Student: The target is a GGDEF domain-containing protein from Lactobacillaceae: MKVLFPMSIRNKLNLSMMMFDIDHFKQVNDTYGHLAGDLVLQRAVTETQKVINNNDPNVKLYRTGGEEFNIVFPGYDLPSTEPIVRQIFTALNSLNIQDGKNQIKITISVGVSSLAVTDKSPDDFYNRVDGNLYHSKKNGRMQITAQ

The starting minibinder is: QNAFFDIFSPAERRALKRQVEKQFGPDAAEQLMRILDSLAVNDPNMSEEEYEFVAELLLFIFEKAKKNNGGSRRSRRRRRRLSQ

Predicted starting complex, target first:
Amino acid sequence: MKVLFPMSIRNKLNLSMMMFDIDHFKQVNDTYGHLAGDLVLQRAVTETQKVINNNDPNVKLYRTGGEEFNIVFPGYDLPSTEPIVRQIFTALNSLNIQDGKNQIKITISVGVSSLAVTDKSPDDFYNRVDGNLYHSKKNGRMQITAQ
Amino acid sequence: QNAFFDIFSPAERRALKRQVEKQFGPDAAEQLMRILDSLAVNDPNMSEEEYEFVAELLLFIFEKAKKNNGGSRRSRRRRRRLSQ
Repeated sequence: MKVLFPMSIRNKLNLSMMMFDIDHFKQVNDTYGHLAGDLVLQRAVTETQKVINNNDPNVKLYRTGGEEFNIVFPGYDLPSTEPIVRQIFTALNSLNIQDGKNQIKITISVGVSSLAVTDKSPDDFYNRVDGNLYHSKKNGRMQITAQ
Repeated sequence: QNAFFDIFSPAERRALKRQVEKQFGPDAAEQLMRILDSLAVNDPNMSEEEYEFVAELLLFIFEKAKKNNGGSRRSRRRRRRLSQ
């Protein structure tokens, strides 16, 4: 595979990424057990994929951590991601997950960005999206930071 | 037109797919190739370097997904940022 050149020489590529975490996921496992945590993850995937399929099946969802997810938007700038991001945010924050007699509610925190001409590597882009997610979590969770 | 196939030779395309299959499995390889094909349709003026960037980003994401049981990496990132 070829080594990639710095993005400072590629000035027109539209590419966006959304990263989200399930807020307080450790507490879900600690309170309801690991099977309940697995159900929560399954529901997060199913509902997110449903939104994606209703909008653009070329948008791709990846689970990148125990409760962390990445969504890649090929061909999207930041404004064009907003309707899909908000649909996912709303869908997951309004989930009511039944696990036996337990009602489990979750929220998510979200970071979004688009590829910038100043990005010199995929790390720069990934870390900016991760930083936006961190900002959402630091500022009270259950919110979107998109920049 | 399929700009991805115009820029990358069939041998280069096969080599990329095979490498991704070996490291991350056939589903990851198929997803990568479909995303690159989709970009060729939706953005036919993309340069070879832009396709390579997207491929590298996806491989970075696949590596993160492969290590999804890496413990408290998010917590370590938060600690480092807070302790500045």

Tutor: Every structure and change in binding here is predicted, not measured.

Student: Does substituting E50->S and N68->L in the binder cost any binding?

Tutor: Yes, predicted binding drops. Both sit in helix 3. Serine keeps glutamate's contact with target L13, leucine adds target R63 alongside G65, and binder R78 leaves target Y134. Neither substitution can be blamed alone.

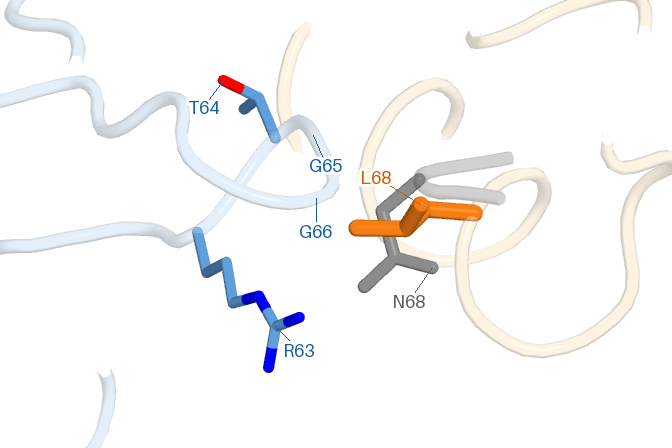
N68->L beside target R63 through G66, with the old side chain gray, the new one orange and target residues blue. Throughout, dashed lines are the polar contacts of just the one model drawn; a bond that most other predictions lack is treated as absent in the text.

Student: Does N42->H retain, exceed or fall short of the baseline's binding?

Tutor: It is predicted to fall short. This helix 2 position gains a contact with target G75, but the pose shifts, pulling binder I61 and K64 off target Y62 and T64. Binder R34 also nears target K60, and those positive charges may repel.

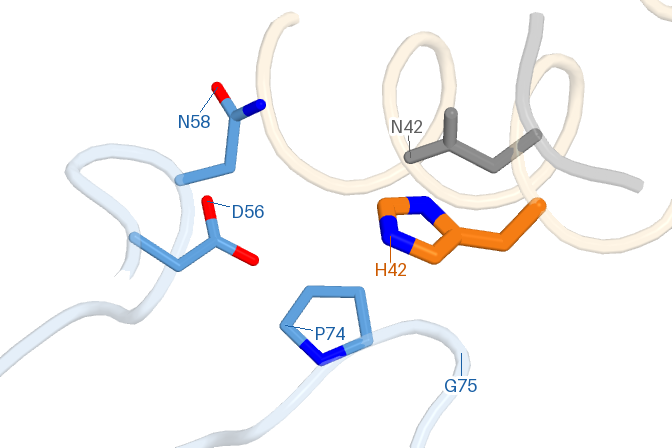
N42->H near target P74 and G75.

Student: With R34->Q and L82->Y, does the binder hold on more tightly?

Tutor: Seemingly yes, by prediction, and this becomes the baseline. In helix 2, R34 had no steady contact, whereas neutral glutamine hydrogen-bonds to target K60. In helix 4, position 82 gives up target Y134 and K138 and only grazes target E68 as the pose shifts. The hydrogen bond plausibly helps, but this step cannot separate the substitutions.

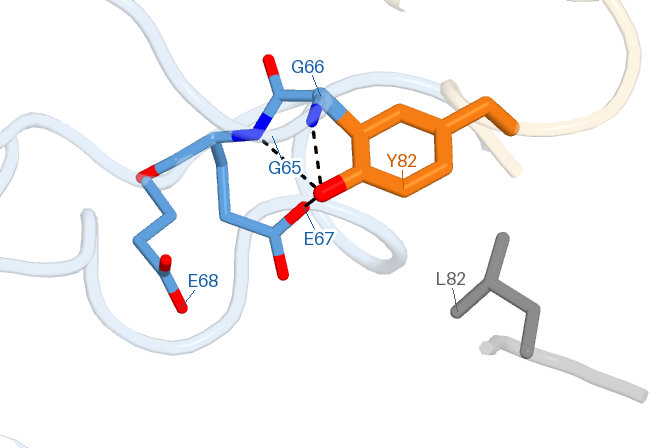
L82->Y near target G65 through E68, with the old binder overlaid on the new pose.

Student: Where does E50->Q stand relative to that baseline?

Tutor: Ahead in predicted binding, so we keep it. Glutamate lay against target I9; in a shifted pose, glutamine rests on target L13 and hydrogen-bonds to the backbone of target N11. Its amide can donate a hydrogen bond, which charged glutamate cannot, and that may suit this loop.

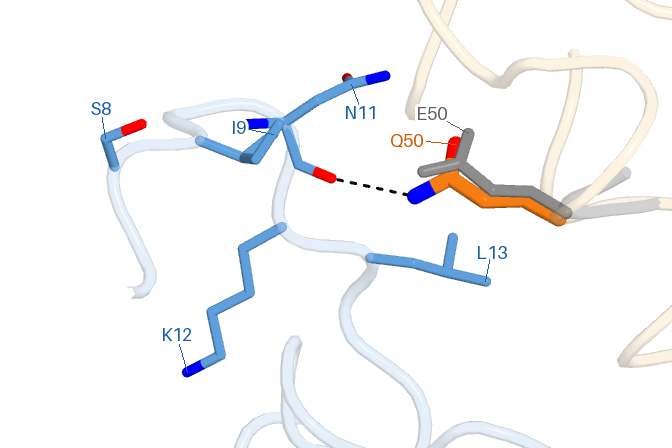
E50->Q beside target I9, N11 and L13.

Student: Does F53->W cost us anything?

Tutor: Yes, a large predicted loss. Both rings, projecting from helix 3, meet target L115, S121, P122 and F125, while binder N68 loses its hydrogen bond to the target's G66 backbone. Tryptophan's bulk may fit this patch poorly.

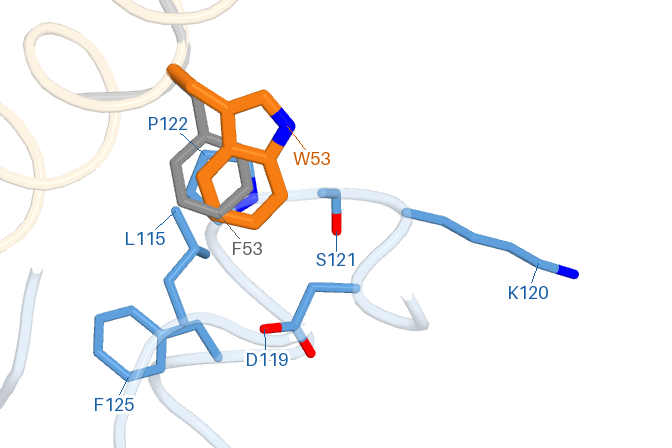
F53->W among target L115, S121, P122 and F125.

Student: Does L58->M match, exceed or fall short of the baseline?

Tutor: It exceeds it in the predictions and is carried forward. Leucine in helix 3 touched target V72; methionine reaches target Y62 as well. A flexible, unbranched hydrophobic chain probably bridges these strand residues better.

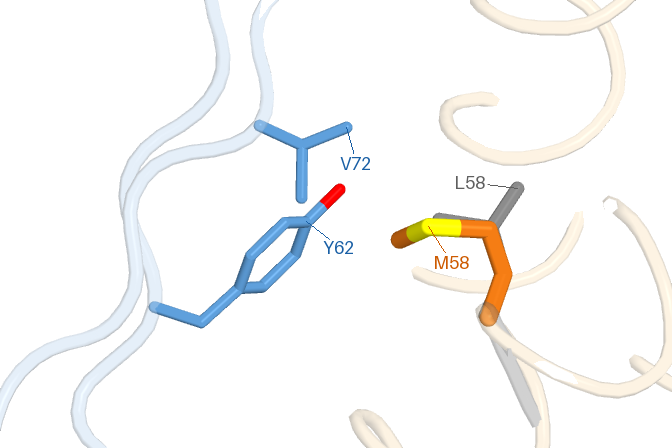
L58->M beside target Y62 and V72.

Student: Does A65->N tighten the grip?

Tutor: Seemingly not; the modelled grip stays similar, and alanine remains. Late in helix 3, it only brushes target R63 and T64. Asparagine meets target Y62 and hydrogen-bonds to the R63 backbone, but binder N68 loses its bond to the target's G65 backbone, perhaps cancelling the gain.

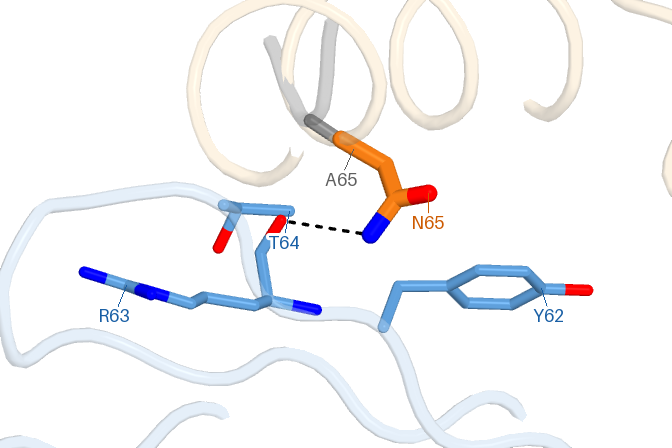
A65->N near target Y62, R63 and T64.

Student: Where does F53->W stand now that the binder carries M58?

Tutor: Behind the baseline in predicted binding. Tryptophan adds target F125 to phenylalanine's current partners, but the pose shifts and binder Q50 leaves target L13. Again, the larger ring seems to disturb contacts elsewhere.

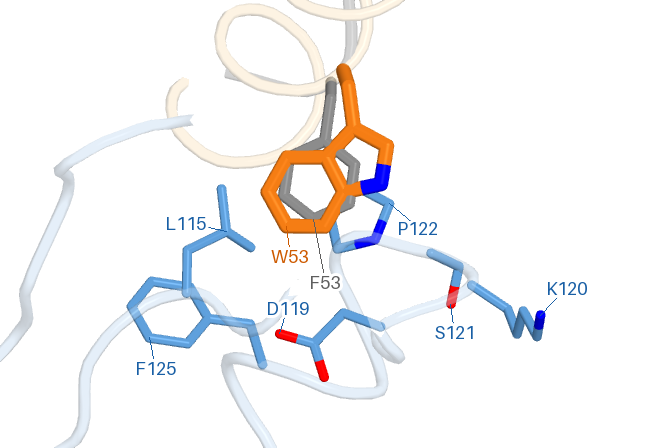
F53->W in the M58 binder, near target L115, P122 and F125.

Student: Is there a cost to E52->Q?

Tutor: No, predicted binding holds, though the baseline stays. Neither side chain at this helix 3 position steadily touches the target. The pose shifts and binder E56 leaves target P122, without apparent penalty.

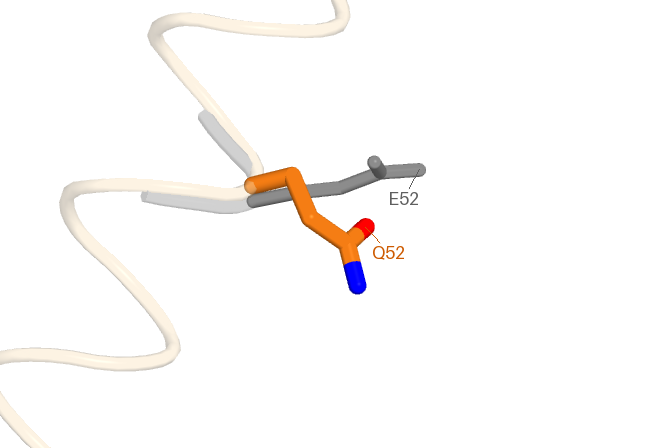
E52->Q, with no target residue close enough to show.

Student: Does A65->L retain, exceed or fall short of the baseline's binding?

Tutor: It falls far short in the predictions. Leucine presses against target Y62, R63 and T64, and binder L57 gains target M17, so contacts alone don't explain it. Since similarly sized asparagine was tolerated, a branched, greasy side chain may be ill suited beside this polar backbone.

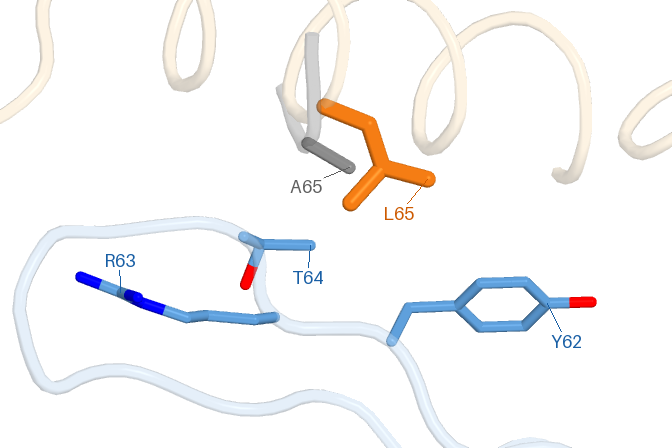
A65->L against target Y62, R63 and T64.

Student: Do M46->W and N68->S together strengthen the hold?

Tutor: Seemingly not; the predicted grip loosens. In the binder's loop, tryptophan extends methionine's contact with target L13 to L15 and L115. Serine keeps the hydrogen bond to the target's G65 backbone but loses the one to G66. The pose shifts, and binder Q50 loses its bond to target N11. Either substitution could be responsible.

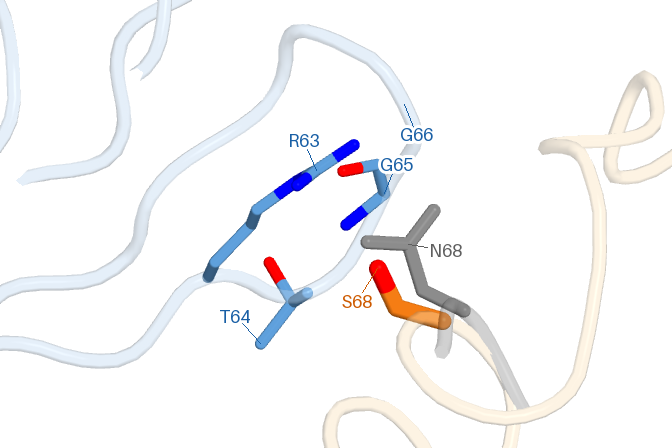
N68->S beside target T64, G65 and G66.

Student: Where does the pair A3->F and R79->F stand?

Tutor: Level in predicted binding, and we keep neither. These positions, in the opening loop and helix 4, make no steady target contact before or after.

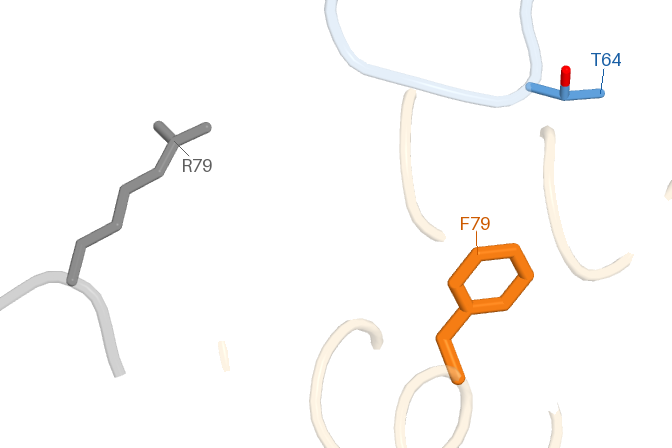
R79->F and target T64, with the old binder overlaid on the new pose.

Student: Does Q84->N cost anything?

Tutor: No predicted cost, and the baseline stands. Neither amide at the binder's very end engages the target steadily.

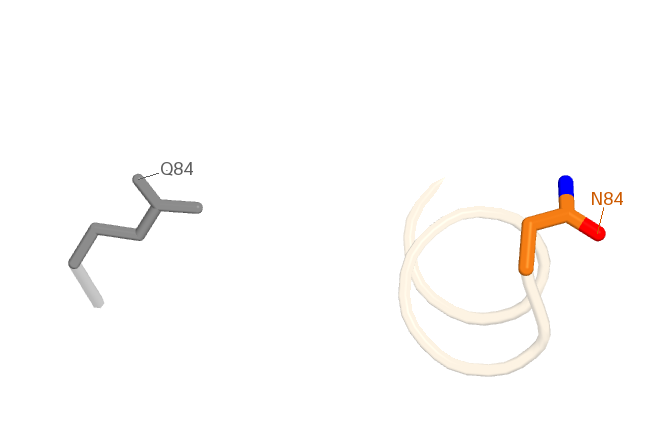
Q84->N, with the old binder overlaid on the new pose and no target residue nearby.

Student: Does S9->K retain, exceed or fall short of the baseline's binding?

Tutor: It is expected to retain it, so serine stays. This loop position has no steady target partner either way, which probably makes the added charge unimportant.

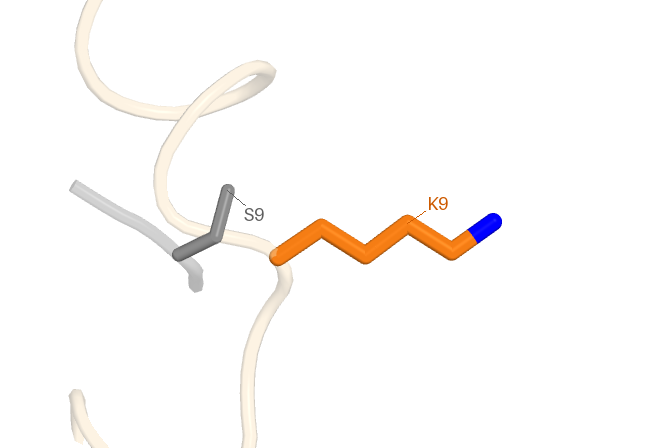
S9->K, with no target residue near enough to draw.

Student: Does F60->I hold the target more tightly?

Tutor: Seemingly not; the computed grip is similar, and we keep phenylalanine. Isoleucine preserves this helix 3 contact with target Y126 and adds P122, while binder I61 gains target N70. An aromatic ring appears optional here.

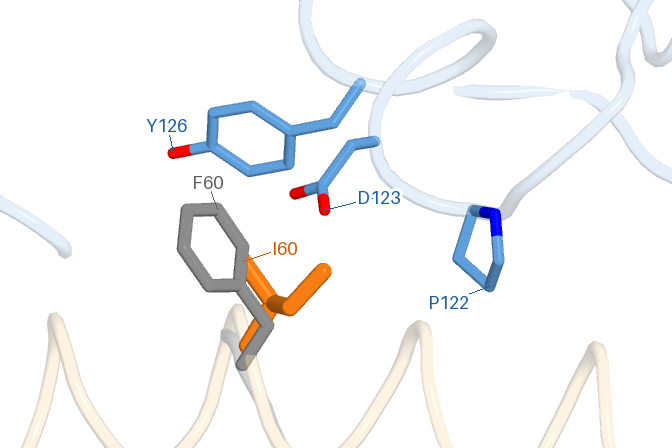
F60->I near target P122, D123 and Y126.

Student: Where does N42->H with N68->L stand?

Tutor: Level in the predictions, so the baseline is unchanged. Histidine touches target G75, as N42 now does. Leucine trades target T64 for R63 and gives up the hydrogen bonds to the G65 and G66 backbone, suggesting these are dispensable here. Both substitutions appeared in earlier losing steps, so context seems to matter.

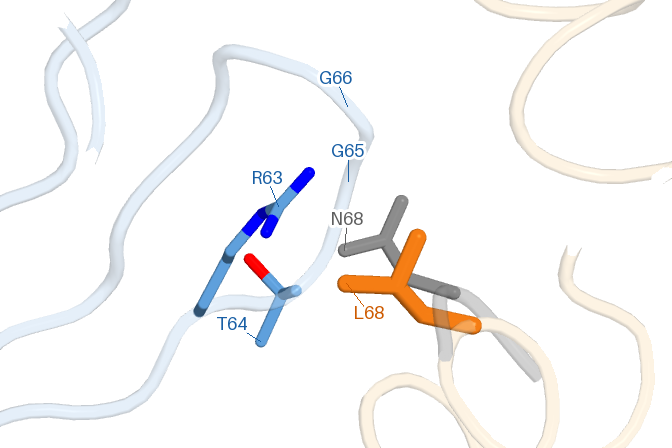
N68->L near target R63, T64, G65 and G66.

Student: Does L57->R cost us binding?

Tutor: Yes, the predicted loss is large. Leucine in helix 3 nestles against target P122, F125 and Y126. With arginine, no reliable arrangement of the complex emerges, so its contacts are unknown. Burying a charge in that hydrophobic patch is the likely problem.

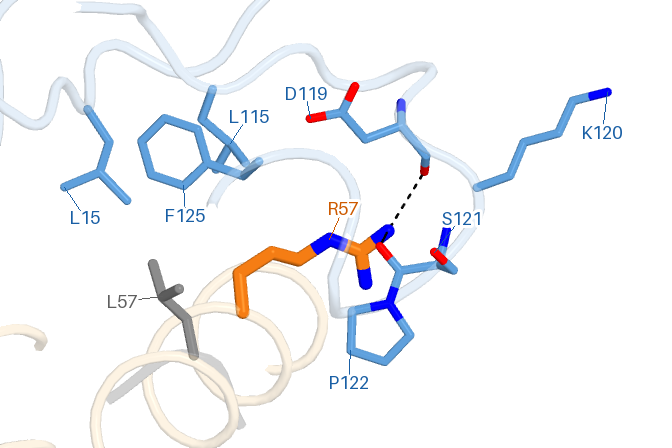
L57->R near target L15, P122 and F125.

Student: Does Q31->L match, exceed or fall short of the baseline?

Tutor: It falls short in predicted binding. Glutamine in helix 2 both touches and hydrogen-bonds to target Y62. Leucine touches target Y62 and K60 but cannot make that bond. The pose shifts: helix 2 gains contacts, while binder E56, M58 and K64 leave target P122, Y62 and T64, respectively. The bond may help seat both helices.

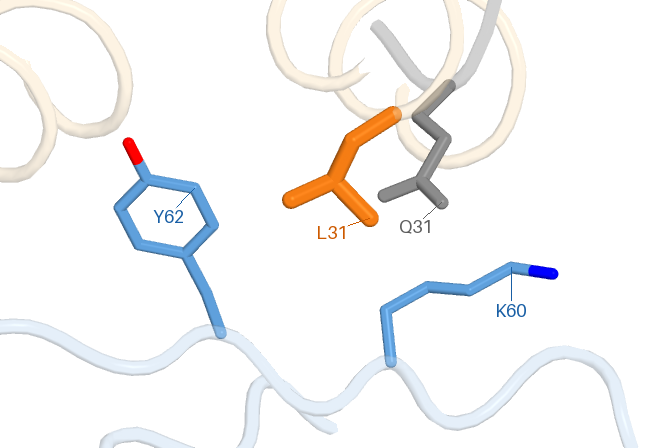
Q31->L beside target K60 and Y62.

Student: Which design is best overall?

Tutor: The one carrying R34->Q, L82->Y, E50->Q and L58->M, with a confidently modelled interface and far better predicted binding than the start: QNAFFDIFSPAERRALKRQVEKQFGPDAAEQLMQILDSLAVNDPNMSEEQYEFVAELMLFIFEKAKKNNGGSRRSRRRRRRYSQ

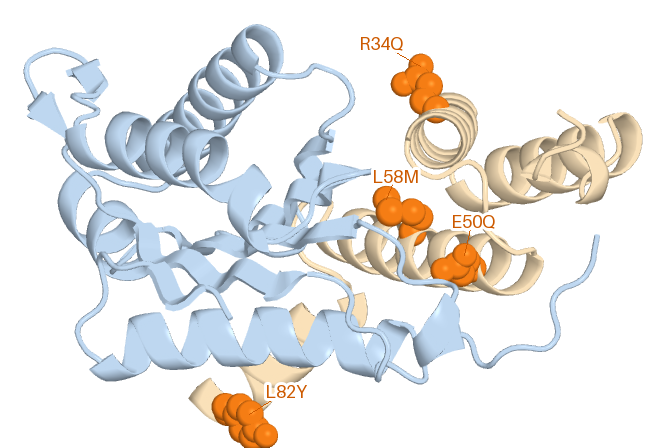
The final complex, with the target pale blue, the binder pale orange and side chains that differ from the start as orange spheres.

Student: What does this target want from a binder?

Tutor: The predictions favor hydrophobic side chains of the right size along helix 3: phenylalanine at 53 against target L115 and P122, leucine at 57 against target P122, F125 and Y126, and methionine at 58 across target Y62 and V72. Position 60 accepts phenylalanine or isoleucine. Binder I61 and F62 also cover target Y62, and I35 and L39 meet target P74, though none of these was varied.

Around that core, they favor glutamines that hydrogen-bond: binder Q31 to target Y62, Q50 to the target's N11 backbone and, less certainly, Q34 to target K60. Binder N68 bonds to the target's G65 and G66 backbone but can be replaceable, and position 65 accepts alanine or asparagine.

They argue against arginine at 57, tryptophan at 53 and leucine at 31 or 65. Substitutions away from the interface change little, and extra contacts do not guarantee better predicted binding, especially when others are lost in exchange.